User: How does this starting design, a 64-residue minibinder, sit on the anti-CBASS protein Acb1 from Straboviridae?

Target: MNGTYAAVKFSDRCVADIVAIQESLNLAYPVSPDKLHSTVVYSKGKEIPFVPLSVEKILATKAWLEVFNTHDSNVLVLRFDSEYLQSRHDYGTILGANYDFDEYLPHITLSYDVGAVTYEGVYDINIEMNYEYTEAIHKPLTEATHDNERIYI

Starting binder: QELTIAERKAIIKAALKRYAKKIEEKKKKGESPEIIQDIRQYLEMMAGLRKVLKALEEQEKQQQ

Computed backbone of the complex, before any changes:
């Protein structure tokens, strides 16, 4: 049983601005520039015909830090509000996507492990996407599953 | 819990109506590049929904 993952990638300028935020926070385990993304659809075990759009678009002009508390670790994210990402996520749901969380919250993971540290910050930043992409989610091997699933946050 | 073909078709038809209404609302706000892009996004999603609807209709024919 396979699933569908969809996400957006950012312009080089946006990536540089996000990296500057990561550096200002002195993160021990920052997400590398080539792995920065924002999830749109994470549909485990349910494939959907989600066709990615090639759109260059500013998704938001303001973002803030939040820590998501997960079973594996505390994840530092850059949160923002985006009508575009919200509508694309909702479209995925109409196509039949599963969603494991109560609420879809557009975000960019800055680090998958920040320990017990709290973070605060608000940034004037252009969150600019280049394109969407999709990947198939295959039934995972036991130990590789945890590492692979983190990249979909 | 798997939806029937009829249920899936109804959800898609309802979404098509909502997206058409969203487009009309965007048109009332003007013709800025941002509004035009938003309208194109909804049109692309509607095209995708129509493709799925057509596939479901073909699936119904094969089950007859």
């Amino acid at each position: 049983m396979n699933g569908t993952y969809a996400a957006v990638k950012f312009s080089d300028r946006c990536v540089a601005d996000i990296v500057a935020i990561q550096e200002s926070l002195n993160l021990a385990y920052p997400v590398s520039p080539d792995k920065l993304h924002s999830t749109v659809v994470y549909s485990k075990g349910k494939e959907i015909p989600f066709v990615p759009l090639s759109v260059e678009k500013i998704l938001a002009t303001k973002a803030w830090l939040e820590v998501f508390n997960t079973h594996d670790s505390n994840v530092l994210v850059l949160r923002f509000d985006s009508e575009y990402l919200q509508s694309r996520h909702d479209y995925g749901t109409i196509l039949g996507a599963n969603y494991d969380f109560d609420e879809y919250l557009p975000h960019i993971t800055l680090s998958y492990d920040v320990g017990a540290v709290t973070y605060e910050g608000v940034y004037d930043i252009n969150i600019e996407m280049n394109y969407e992409y999709t990947e198939a989610i295959h039934k995972p091997l036991t130990e590789a599953t945890h590492d692979n699933e983190r990249i979909y946050i | 819990q798997e939806l029937t073909i009829a249920e899936r078709k109804a959800i898609i038809k309802a979404a098509l109506k909502r997206y058409a209404k969203k487009i009309e609302e965007k048109k009332k706000k003007g013709e800025s590049p941002e509004i035009i892009q938003d309208i194109r996004q909804y049109l692309e999603m509607m095209a995708g929904l129509r493709k799925v609807l057509k596939a479901l209709e073909e699936q119904e024919k094969q089950q007859q």

Expert: Two binder helices meet the target. On the first, I11 and A15 rest against target I94, and Y19 against target Y91. On the second, D38 forms a salt bridge with target K57, Q41 touches target L53 and Y84, M45 meets target Y91, and L49 covers target Y91, I94 and L95. All structures and effects here are computational predictions, with nothing measured in a lab.

User: What does the substitution E44L do?

Expert: E44, on helix 2, grazes target L53. The change is predicted to be neutral, so the starting design remains the baseline. Leucine packs against L53, but that contact apparently adds little.

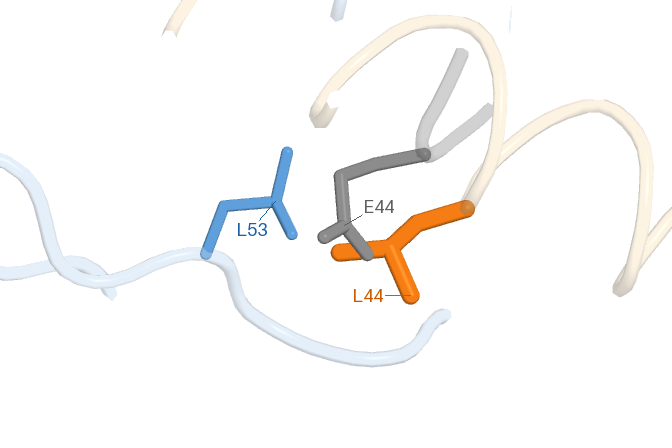
E44L beside target L53, with the old side chain gray, the new one orange and target residues blue. Throughout, dashed lines are the polar contacts of just the one model drawn; the text follows the consensus of the predictions, so the two can differ.

User: And I11F?

Expert: I11 lies against target I94, and replacing it is predicted to be harmless. Phenylalanine keeps that contact in a shifted pose. Binder R8 and I12 engage I94 while A15 leaves it, so gains and losses may cancel.

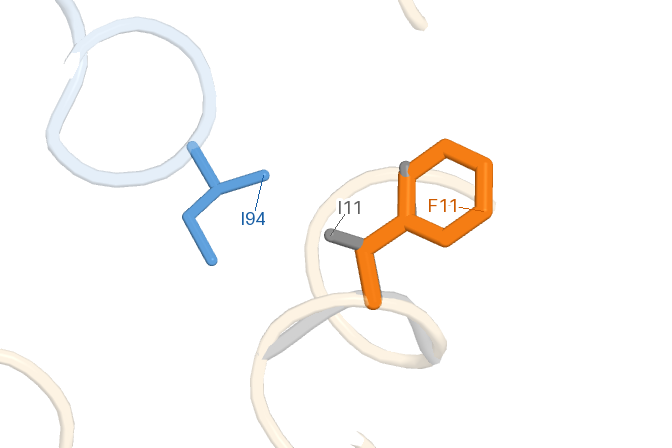
I11F near target I94, with the old binder overlaid on the new pose.

User: What about Y19F?

Expert: Y19 leans on target Y91. This mutant comes out ahead in the prediction and becomes the baseline. F19 meets target I94 instead, and binder Y42 gains contacts with target E83 and S87. Without its hydroxyl, the ring probably suits this nonpolar patch better.

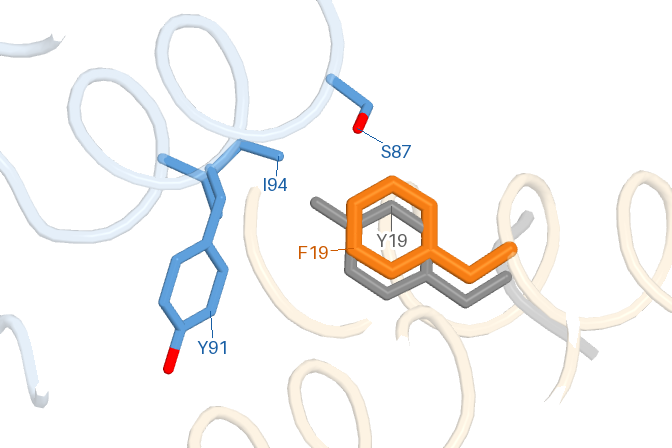
Y19F with target S87, Y91 and I94.

User: How does Q37K fare?

Expert: Q37, on helix 2, touches target V55 and hydrogen-bonds to the backbone of target E56. Lysine is predicted to be beneficial and is carried forward. It keeps both interactions while binder Y42 loses its new ones, so the contacts don't clearly explain the gain.

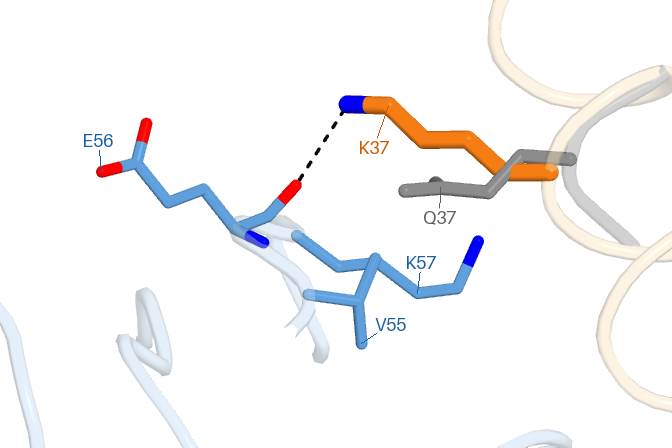
Q37K with target V55, E56 and K57.

User: What happens with R18H?

Expert: R18, on helix 1, only brushes target I94. The mutant underperforms severely in silico, with no reliable placement on the target. So light a contact doesn't account for that, though histidine may support the helix less well.

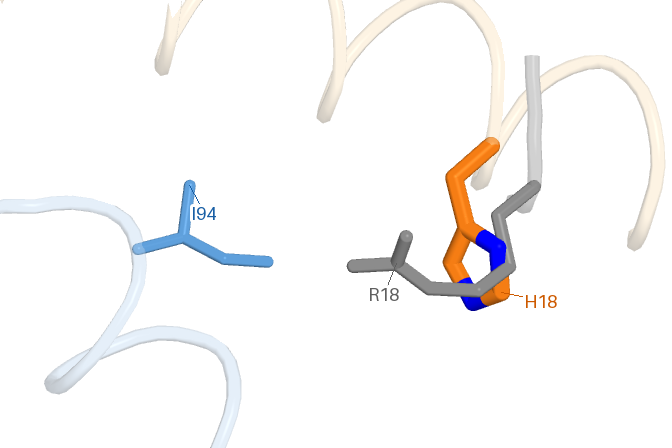
R18H near target I94.

User: And K26F?

Expert: K26, on helix 1, forms a salt bridge with target E83. Phenylalanine is predicted to be very harmful. The binder's position becomes uncertain, plausibly because an uncharged ring cannot replace that pairing.

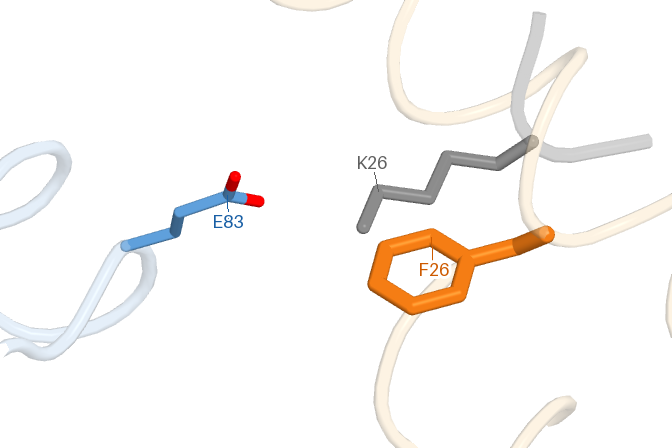
K26F near target E83.

User: What does L49V do?

Expert: In the baseline, L49 nestles against target Y91 and I94. Valine is predicted to impair binding greatly. No dependable pose emerges; the shorter, beta-branched side chain may both fall short of the patch and weaken the helix.

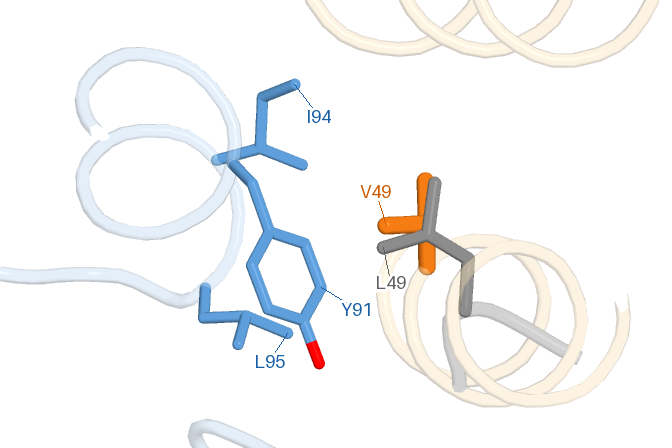
L49V with target Y91, I94 and L95.

User: How about I12L?

Expert: I12, on helix 1, skims target I94. The mutant comes out behind in the prediction. Leucine touches I94 just as lightly, leaving the loss unexplained by contacts.

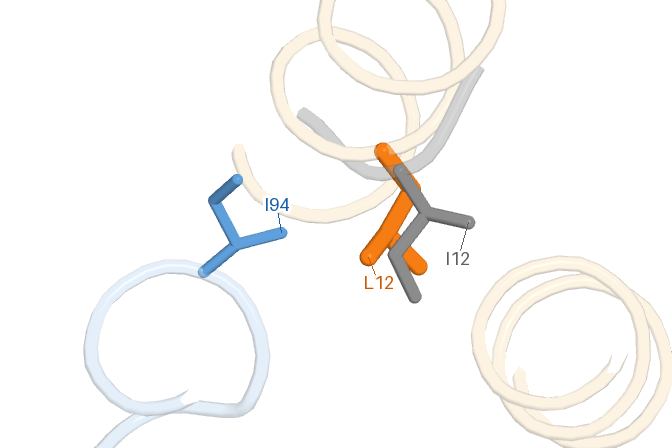
I12L near target I94.

User: And I12T?

Expert: The baseline still has I12 at the edge of target I94. Threonine is predicted to be strongly deleterious, and the binder finds no convincing position. Together with leucine, this suggests that both isoleucine's shape and its nonpolar character matter, perhaps for packing between the binder's helices.

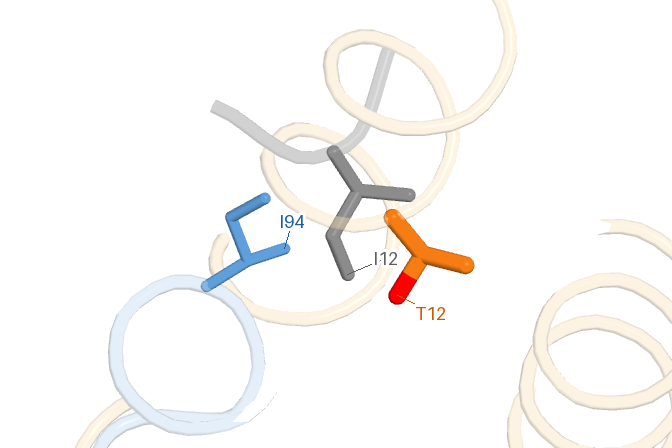
I12T near target I94.

User: What follows from D38G?

Expert: D38 pairs with target K57. Glycine falls far behind in the prediction. It makes no lasting target contact, and the binder shifts, losing its K26 salt bridge and K37 hydrogen bond. Glycine's flexibility may loosen helix 2.

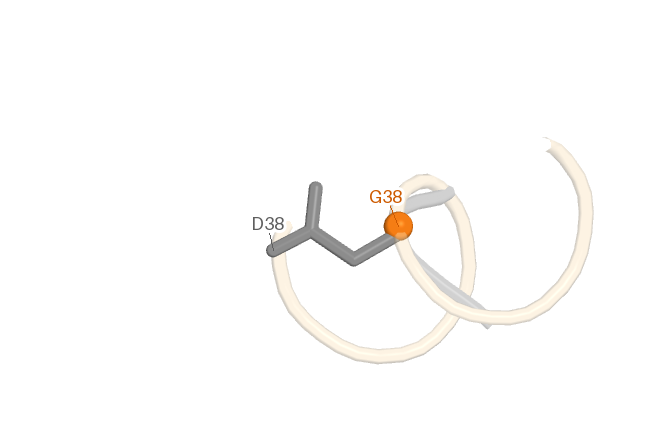
D38G with the old binder overlaid on the new pose and no target residue near enough to draw.

User: What about M45E?

Expert: M45 rests on target Y91. Glutamate is predicted to be harmful. It still touches Y91 and adds a salt bridge with target R88, but the pose moves and binder A15, K26 and K37 lose contacts. The new pairing apparently cannot repay those losses.

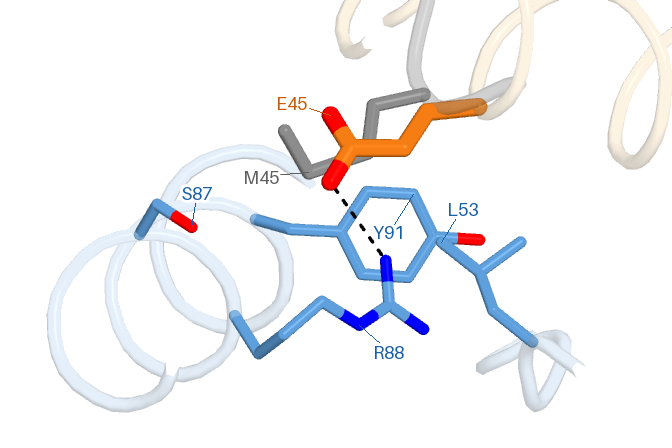
M45E with target L53, S87, R88 and Y91.

User: How does Q41M fare?

Expert: Q41 now touches target Y84 and R88 and hydrogen-bonds to target S87. The mutant outperforms the baseline in silico and replaces it. Methionine packs against all three, and binder E34 gains a hydrogen bond to the backbone of target I58. A flexible nonpolar chain may fit along this target helix better than an amide.

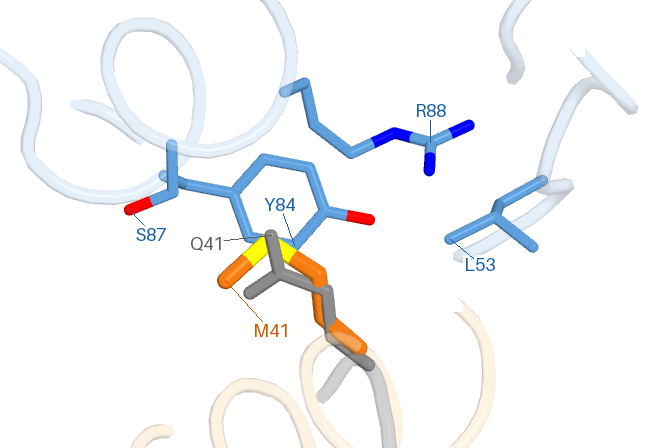
Q41M with target L53, Y84, S87 and R88.

User: And L49Y?

Expert: L49 still sits against target Y91 and I94. Tyrosine is predicted to be highly deleterious. It keeps both contacts and hydrogen-bonds to the target backbone at S87 and Y91, but the binder shifts, breaking its K26 and E34 salt bridges. Given the valine result, leucine's size and shape seem to suit this spot.

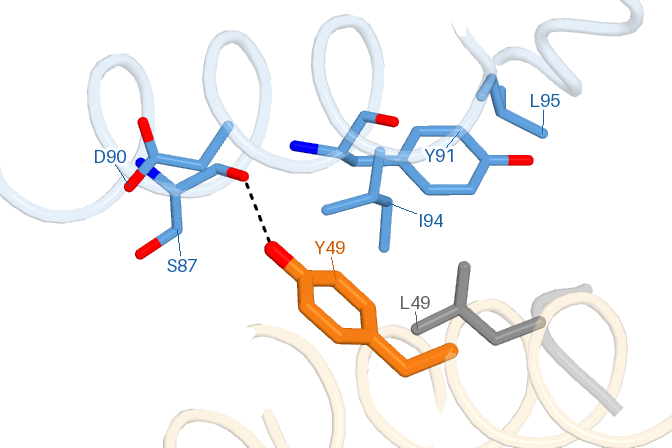
L49Y with target S87, D90, Y91, I94 and L95.

User: What does M45E do with M41 present?

Expert: M45 now lies across target S87, R88 and Y91. Here glutamate underperforms by a wide margin in silico, leaving no trustworthy pose. Both glutamate results suggest that this closely packed site tolerates a negative charge poorly.

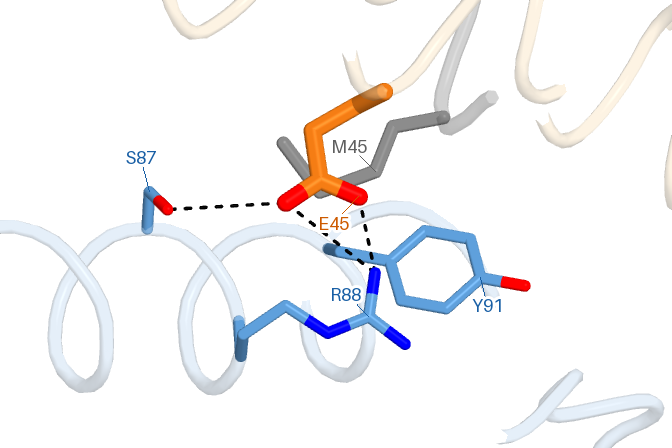
M45E with target S87, R88 and Y91.

User: What about D38W?

Expert: D38 bridges to target K57 but also sits near the like-charged target E83. Tryptophan is predicted to be neutral and is not kept. It packs against target K57, E83 and Y84, perhaps offsetting the salt bridges lost here and at binder K26.

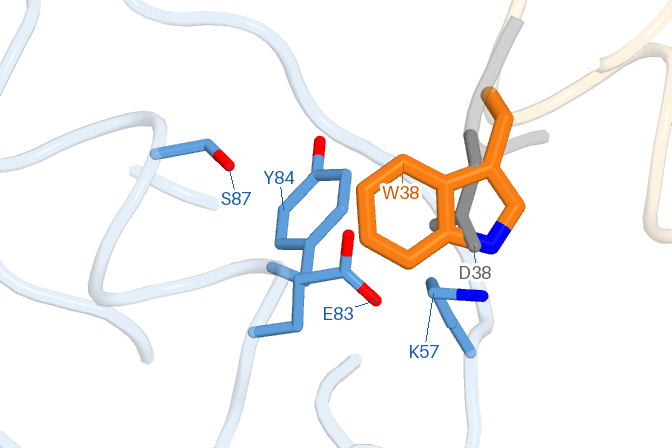
D38W with target K57, E83, Y84 and S87.

User: And V52A?

Expert: V52, on helix 2, lightly touches target P49 and L95. The mutant comes out level in the prediction, so the baseline stands. Alanine still grazes L95, and binder I11 gains contact with target I94. The position seems peripheral.

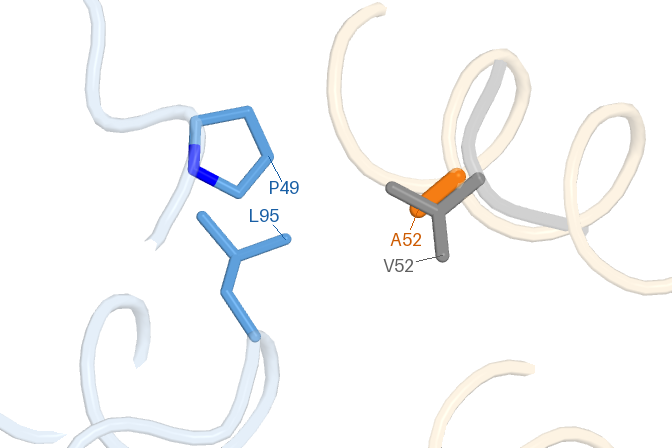
V52A with target P49 and L95.

User: What does D38N do?

Expert: D38 remains paired with target K57, close to target E83. The substitution is predicted to be harmless but is not adopted. Asparagine hydrogen-bonds to K57, perhaps trading weaker attraction for less repulsion. Since tryptophan is also tolerated, glycine's problem is probably not the missing charge.

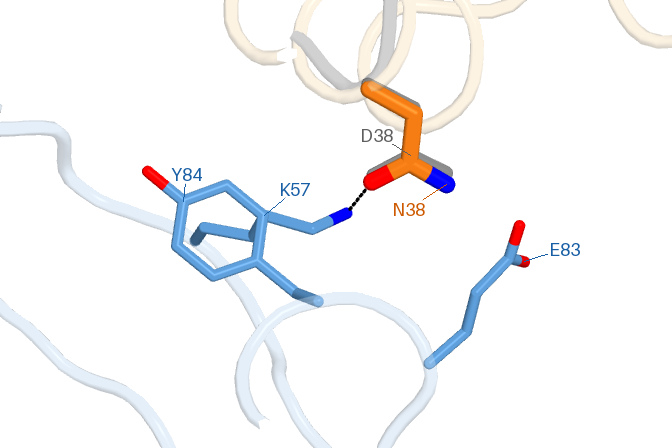
D38N with target K57, E83 and Y84.

User: Which design is best overall?

Expert: The one carrying Y19F, Q37K and Q41M, which comes out far ahead of the start in the prediction and has a confidently modelled interface.

Final binder: QELTIAERKAIIKAALKRFAKKIEEKKKKGESPEIIKDIRMYLEMMAGLRKVLKALEEQEKQQQ

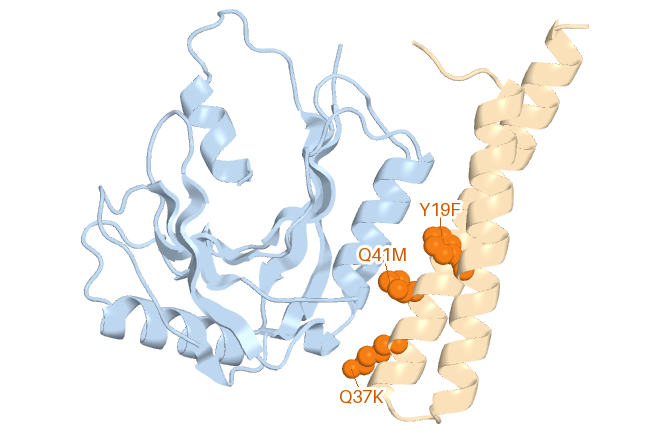
The final complex, with the target pale blue, the binder pale orange and the Y19F, Q37K and Q41M side chains as orange spheres.

User: What does this target want from a binder?

Expert: The predictions favor nonpolar side chains along the target helix from Y84 to I94: binder A15 and F19 against I94, methionines at 41 and 45 across Y84, S87, R88 and Y91, and leucine at 49 against Y91 and I94.

Around that core, they favor polar partners. Binder K26 pairs with target E83, binder E34 and D38 with target K57, and binder K37 with the backbone of target E56, while binder Y42 hydrogen-bonds to target E83 and S87. Binder positions 11, 38, 44 and 52 allow some variation.

They argue against glycine at binder position 38, glutamate at 45, valine or tyrosine at 49, and phenylalanine at 26. They also favor keeping binder I12 and R18, even though both make little contact with the target.